A loop glutamate, flanked in sequence by aromatic residues, is the most distinctive feature of this site on 8-oxo-dGTP diphosphatase. The binder is an 87-residue helical miniprotein. Every structure and effect on binding below is computed, not measured.

Target sequence: MCTKSSLLLVVACALLDQDNRVLLAERPQGKSLAGLWEFPGGKIEQGETPEASLIRELEEELGIYVQQNDLHPLTFASYSYETFHLLMPFYICRRYEGIPQGREGQNLQWVFISDFGQYSMPDADKPLVEVLKNFLL

Starting binder: DNEFMEFLELLEENGGESNPEEAIYPYLLNLFSEFDSSRALKREYREFKEDNREYLGENPEVREIAKDVYRDVLRKVKRRERRRAQQ

In silico complex, binder last:
Amino acid sequence: MCTKSSLLLVVACALLDQDNRVLLAERPQGKSLAGLWEFPGGKIEQGETPEASLIRELEEELGIYVQQNDLHPLTFASYSYETFHLLMPFYICRRYEGIPQGREGQNLQWVFISDFGQYSMPDADKPLVEVLKNFLL
Amino acid sequence: DNEFMEFLELLEENGGESNPEEAIYPYLLNLFSEFDSSRALKREYREFKEDNREYLGENPEVREIAKDVYRDVLRKVKRRERRRAQQ
């Protein structure tokens, strides 16, 4: 009989520009996990829908405004750690107001999916990249 | 204190991640995100640091992860507290 893992719910987004480049955010030097590139997103807070959480995170992290009907579910990541499990709903978003800025000190880069191999990403995010690649190519 | 050390032991037993920090970050995010008041979160962070003082002293990158996650979660908890107070 196995012990049930705690479930960590995180939401993330592929923000796309008109050339189908994807916005990635790098953790800054001098911070934990420096050098890893991630999709924008964050922990789903108690009482939030995944879409509401993502809208909040995009405003907080990037200073952009996104409407719920502009978030389109694509897939999810499901990844087991030793004592808990990560589940991460993953959305596509092509429309937003404002210009993304790294409001938490992260570096931002618009990246063609074919160039993602040049960027170090968390292992848990890698299956998302494969689905996104198939979607965009 | 020792749920974290049990996690680390299991992480090592699985052949060791090439970068264990990638597993530690979401672990701490999950741990600290369980709290819905800044008082409870601050108490948990203090206890976490006390319970793991020797390990964190020997592993500054992990100490930095814990600090970063705590600050991120604390900011979000305080925002939720402000919203509730305005209702």

Binder helix 1 lies against that glutamate, target E82. Helix 2 crosses target Y81, F84 and L8, while helix 4 runs from the target's K31–S32 loop to a largely acidic patch. Each mutant is made from the current lead, initially the starting binder, and compared with it.

## Mutant 1: Y25->W/D68->E

Binder Y25 hydrogen-bonds to target R27 and rests against R27 and L33; binder D68 contacts target K31 and hydrogen-bonds to S32. Introduced into the current lead, Y25->W/D68->E produces no net change in predicted binding and is not retained. W25 keeps the packing without the hydrogen bond, and E68 still bonds to target S32, suggesting that these similar side chains largely fill the same roles.

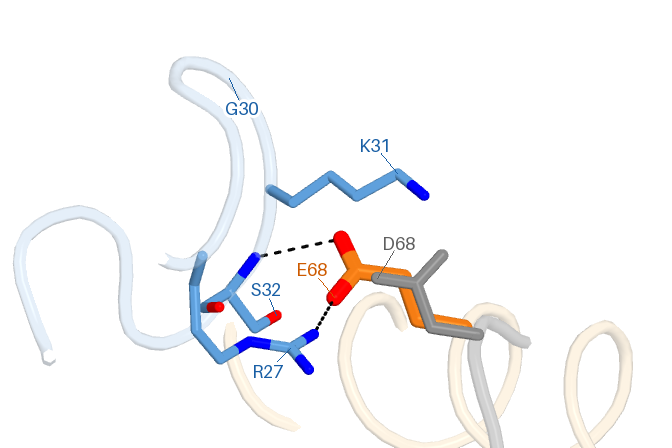
D68->E near target R27, K31 and S32, with the old side chain gray, the new one orange and target residues blue. The close-ups each come from a single predicted structure, whose polar contacts are dashed; only those that persist from model to model count as bonds in the text.

## Mutant 2: E22->Y/N30->Y

Binder E22 lies against target L36 and hydrogen-bonds to the D123 backbone; binder N30 bonds to target S6 and touches L8. For predicted binding, E22->Y/N30->Y is very harmful. No reliable docked arrangement emerges, so new contacts cannot be assigned. Either ring may be too bulky for its position.

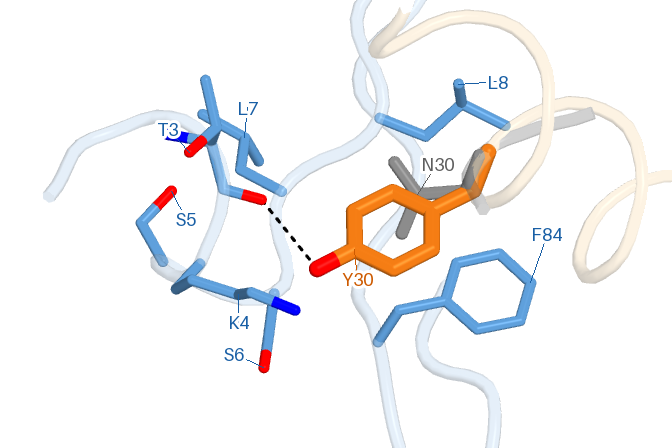
N30->Y near target S6, L8 and F84.

## Mutant 3: L10->A/I65->L

Binder L10 contacts target E82, and binder I65 contacts target S32. L10->A/I65->L gives a compromised predicted affinity. A10 still reaches E82, and L65 adds a backbone hydrogen bond to S32. However, binder F7 loses target E82 and F84, and binder L11 loses E82. Shortening residue 10 may unsettle helix 1, although I65->L could also contribute.

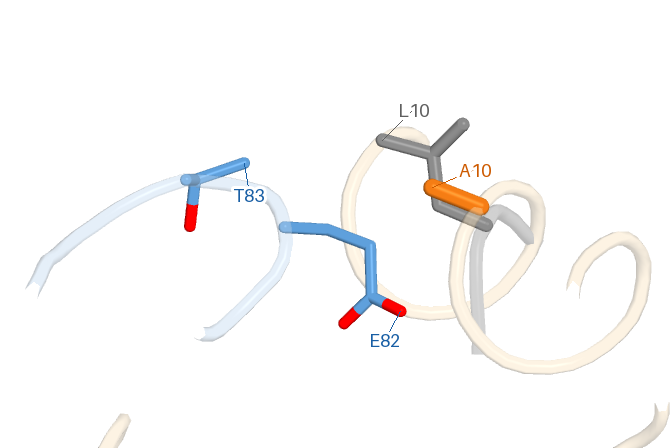
L10->A beside target E82 and T83.

## Mutant 4: S38->A/R75->D

Binder S38, in helix 3, has no lasting target contact, whereas R75, in helix 4, forms a salt bridge with target E104. The set S38->A/R75->D is predicted to outperform the current lead and takes its place. Neither new residue holds a steady contact, but binder K76 gains salt bridges to target E60 and E104, and binder R83 gains one to target E45. Removing the arginine may free E104 for its neighbor, while alanine may stabilize helix 3; the effects are not separated.

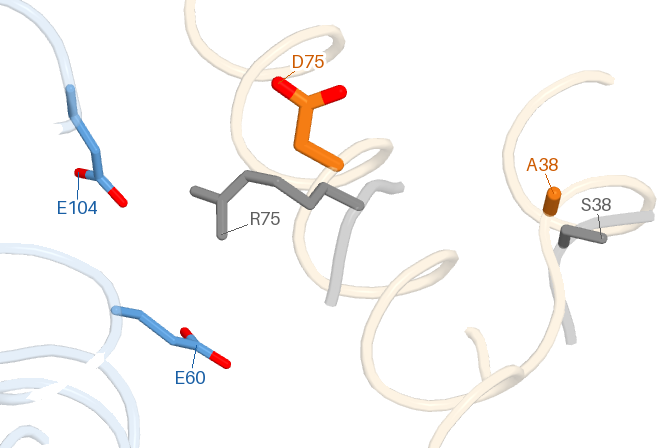
R75->D/S38->A, shown with target E60 and E104.

## Mutant 5: L10->N/L11->H

Both binder leucines rest against target E82. L10->N/L11->H makes a much worse binder in the prediction. N10 maintains contact, H11 does not, and binder N30 shifts its hydrogen bond from the backbone of target S5 to S6. The leucines probably cover the hydrocarbon portion of the glutamate and support helix 1 better than these polar residues can.

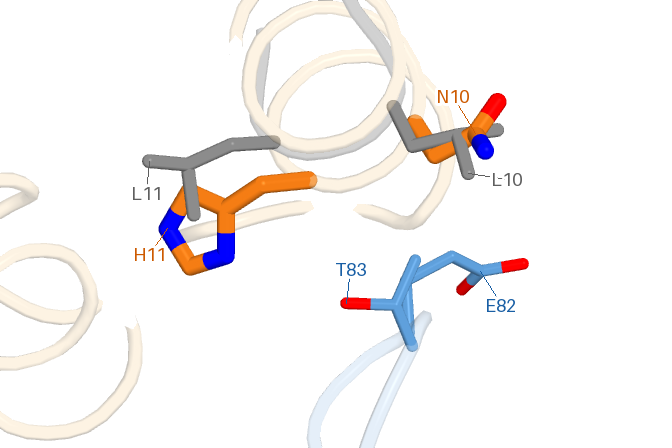
L10->N/L11->H beside target E82 and T83.

## Mutant 6: L11->A/A23->Y

Binder L11 touches target E82, and binder A23, in helix 2, sits against target Y81. Introduced into the current lead, L11->A/A23->Y produces a large loss in predicted binding. A11 only grazes E82, while Y23 remains against Y81. Lost packing at position 11, crowding at position 23, or both could be responsible.

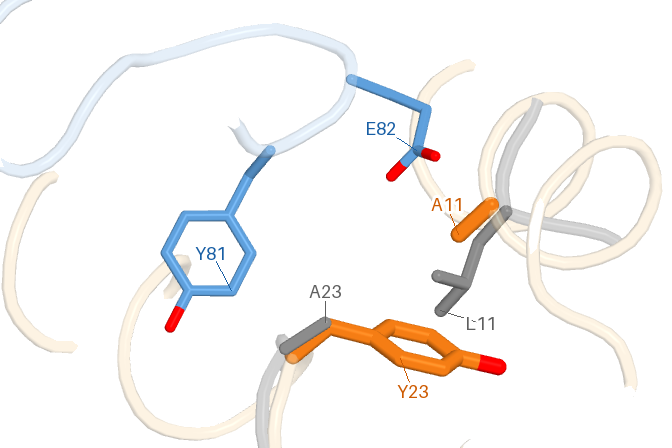
A23->Y/L11->A beside target Y81 and E82.

## Mutant 7: Y27->F/N30->A

Binder Y27 leans on target F84; binder N30 contacts target L8 and, in this lead, bonds to the S5 backbone. For modelled binding, Y27->F/N30->A is severely detrimental. The complex has no dependable placement. Alanine may leave too little side chain against the target strand, but loss of the tyrosine hydroxyl cannot be excluded as a cause.

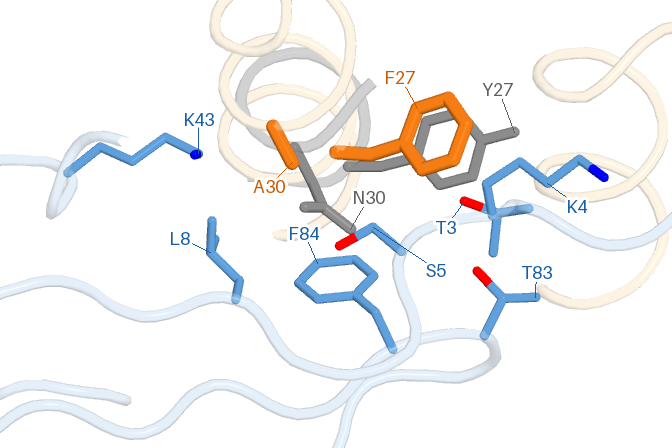
N30->A/Y27->F near target S5, L8 and F84.

## Mutant 8: E3->R/E22->W

Binder E3 only brushes target K4, while binder E22 engages target L36 and the D123 backbone. With E3->R/E22->W, predicted affinity is badly compromised. The binder cannot be positioned with confidence. As in mutant 2, an aromatic ring displaces E22, hinting that this glutamate's shape and hydrogen bond matter despite the negative charge of D123. Arginine near target K4 may also be unfavorable.

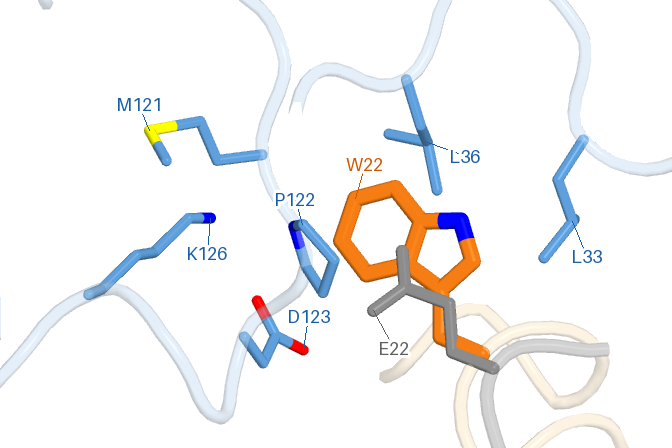
E22->W near target L33, L36, P122 and D123.

## Mutant 9: E17->K/P26->M

Binder E17, in a loop, has no persistent contact in the current lead; binder P26, in helix 2, meets target Y81 and F84. The set E17->K/P26->M surpasses the current lead in predicted binding and is carried forward. K17 lightly touches target Y79, and M26 extends the packing to target L86. Binder N19 gains a backbone hydrogen bond to target D123, and binder E22 now contacts target P122. Methionine plausibly fills the hydrophobic patch more fully, though the charge reversal near D123 may share the credit.

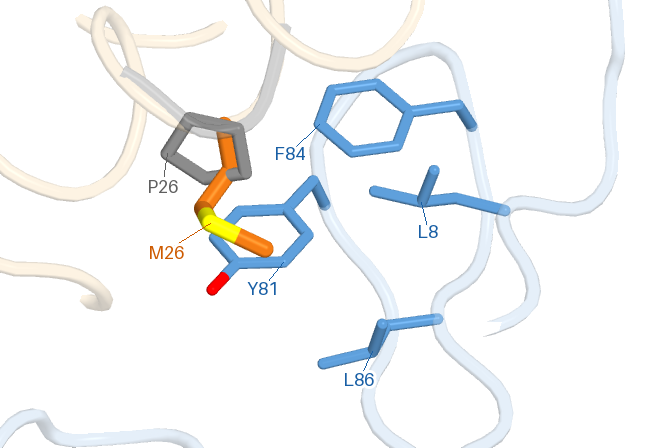
P26->M among target L8, Y81, F84 and L86.

## Mutant 10: Y25->W/R83->W

Binder Y25 bonds to target R27 and also touches S32 and L33. Binder R83 forms salt bridges with target E45 and E60, close to the like charge of R56. Y25->W/R83->W yields a weaker predicted binder. W25 retains only packing with R27 and L33, W83 has no stable contact, and binder D68 loses its packing against target S32. Since W25 is tolerated in mutant 1, suspicion falls on the tryptophan facing the acidic patch, though the backgrounds differ.

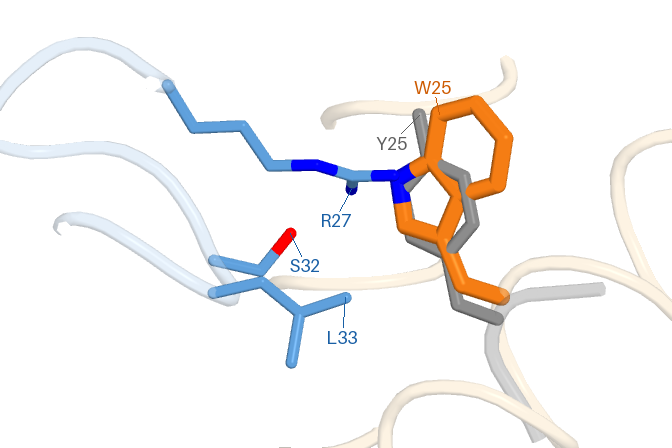
Y25->W beside target R27, S32 and L33.

## Mutant 11: L29->I/D72->E

Binder L29 now scarcely reaches target L8, and binder D72 pairs with target K31. Introduced into the current lead, L29->I/D72->E leaves predicted binding essentially unchanged and is not adopted. I29 rests on L8, and E72 moves the salt bridge to target R27. Binder L31 gains contact with target K4 as binder D68 loses its packing on K31. These exchanges appear to balance.

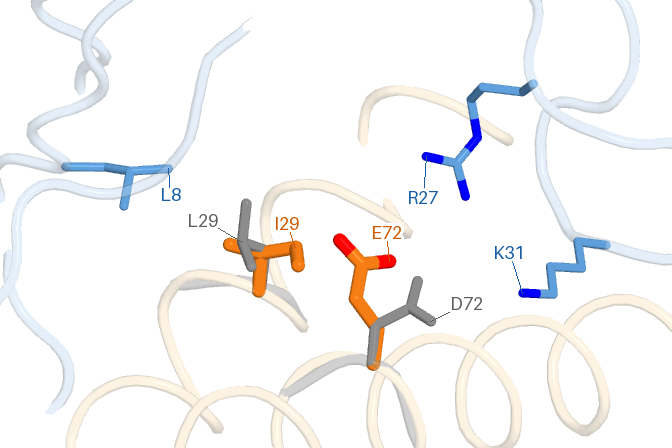
D72->E/L29->I near target L8, R27 and K31.

## Mutant 12: L10->F/D72->Q

Binder L10 lies on target E82, and binder D72 is salt-bridged to target K31. For computed binding, L10->F/D72->Q is harmful. F10 touches both E82 and T83, whereas Q72 makes only a glancing contact with target R27. Losing the charge pair is a plausible cause, but the ring may also fit less well than leucine despite its wider reach.

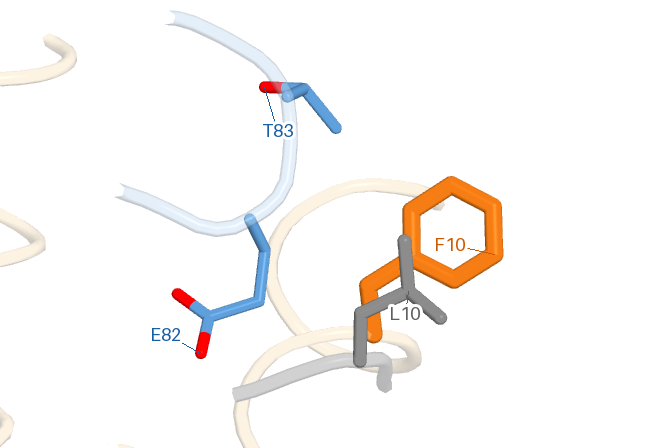
L10->F beside target E82 and T83.

## Mutant 13: S18->F/N30->L

Binder S18 hydrogen-bonds to target Y79; binder N30 bonds to target S6 and contacts L8. S18->F/N30->L conserves predicted affinity, and the current lead stands. F18 spreads over target Y79 through E82, L30 meets target S6, L8 and F84, and binder M26 and L29 also settle against L8. Conversely, binder F7 and L11 lose target E82, binder N19 loses its bond to D123, and binder D75 approaches the like-charged target E104. New packing seems to offset these costs. Leucine, unlike tyrosine or alanine, is close to asparagine in size, which may matter at position 30.

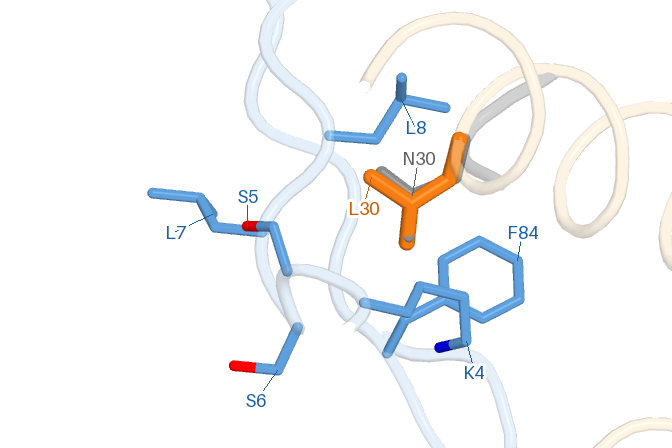
N30->L near target S6, L8 and F84.

## Mutant 14: S33->G/R83->Q

Binder S33 touches target K43, and binder R83 pairs with target E45 and E60. The set S33->G/R83->Q matches the current lead in predicted binding without displacing it. G33 hardly meets K43, Q83 has no consistent contact, and binder K76 loses its bridges to target E60 and E104. Binder L29 gains target K43, while binder N30 and L31 gain target K4, perhaps in compensation. The R83 bridges thus appear dispensable here, so their loss alone may not explain mutant 10.

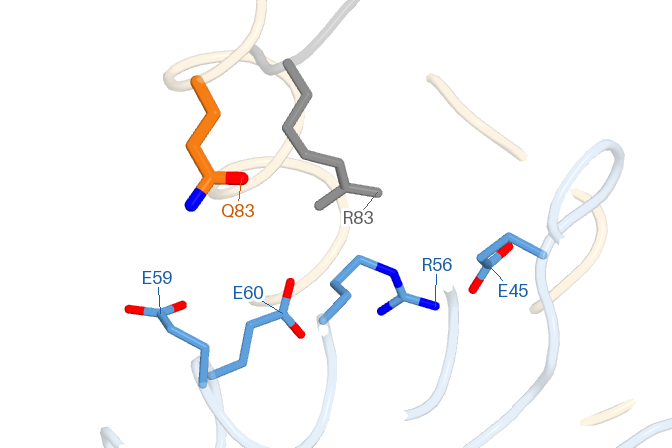
R83->Q near target E45, R56 and E60.

## Mutant 15: F7->M/A23->M

Binder F7 spans target E82, T83 and F84, and binder A23 abuts target Y81. F7->M/A23->M is predicted to be a far poorer binder. M7 retains only T83, M23 stays on Y81, and binder Y27 loses target F84. New contacts from binder R83 to target R56 and from binder R84 to the target Q46 backbone evidently do not compensate. Removing the ring, enlarging residue 23, or both may disrupt packing around target F84.

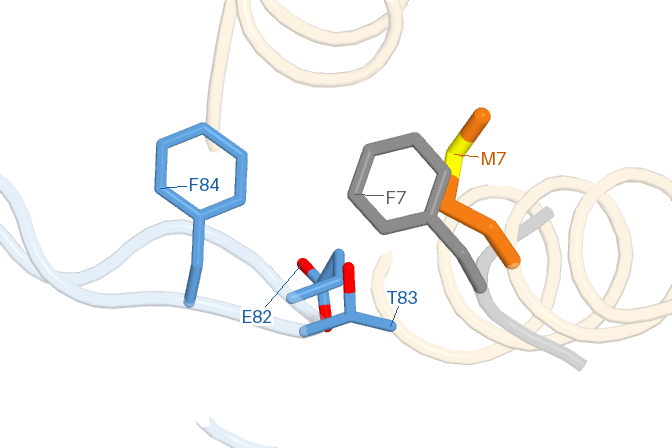
F7->M beside target E82, T83 and F84.

## Mutant 16: L10->P/A23->L

Binder L10 and A23 contact target E82 and Y81, respectively. Introduced into the current lead, L10->P/A23->L causes a steep loss in predicted binding. P10 makes only marginal contact with E82, and L23 remains on Y81. Binder F7 separates from target E82 and F84, and binder L11 from E82. Proline probably distorts helix 1, and leucine may be too large at position 23.

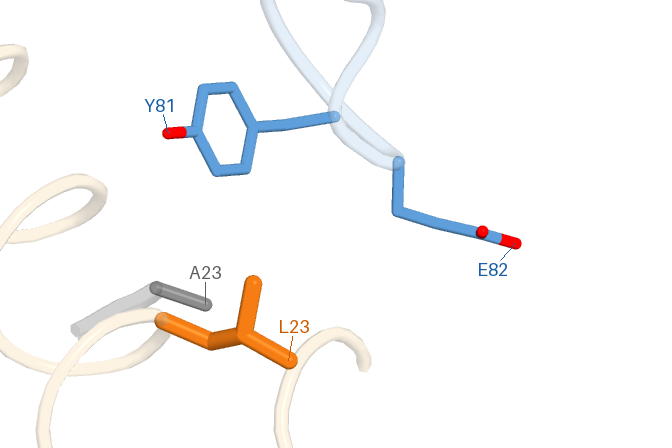
A23->L beside target Y81 and E82.

## Final design

The best design overall is mutant 9, which carries E17->K/P26->M/S38->A/R75->D. It is predicted to bind far better than the starting binder, and its interface is modelled with confidence.

Final sequence: DNEFMEFLELLEENGGKSNPEEAIYMYLLNLFSEFDSARALKREYREFKEDNREYLGENPEVREIAKDVYRDVLDKVKRRERRRAQQ

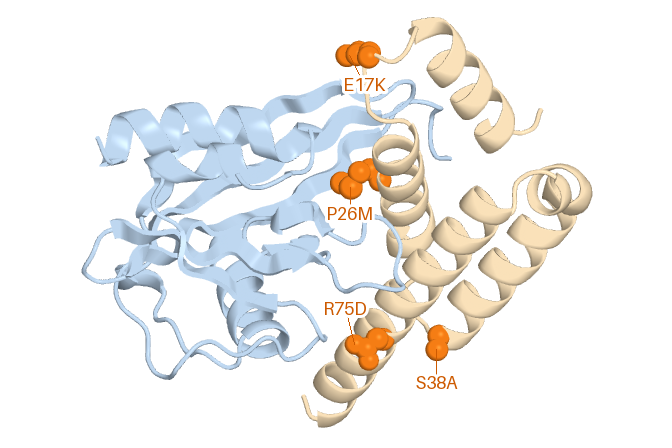
The whole final complex, with the target pale blue, the binder pale orange and side chains that differ from the start as orange spheres.

## What the target favors

The predictions favor nonpolar packing around target Y81, E82, F84 and L86. On the binder, this means an aromatic F7, leucines at 10 and 11, a small A23, a flexible hydrophobic M26 and the ring of Y27, with N14 hydrogen-bonding to target E82. Binder position 30 appears to suit a medium-sized side chain, either asparagine or, alongside F18, leucine.

Around this core, the models favor binder E22 at the backbone of target D123, an aromatic residue 25 against target R27 and L33, and acidic residues 68 and 72 near target K31 and S32. The acidic patch of target E45, E57, E60 and E104 is met by basic binder residues, notably K76 and R80, although arginine is not required at 75 or 83.

The predictions argue against replacing binder F7, L10 or L11, placing aromatics at 22, enlarging A23, or making residue 30 very large or very small. Every replacement was made as part of a pair, so these single-position preferences remain inferences.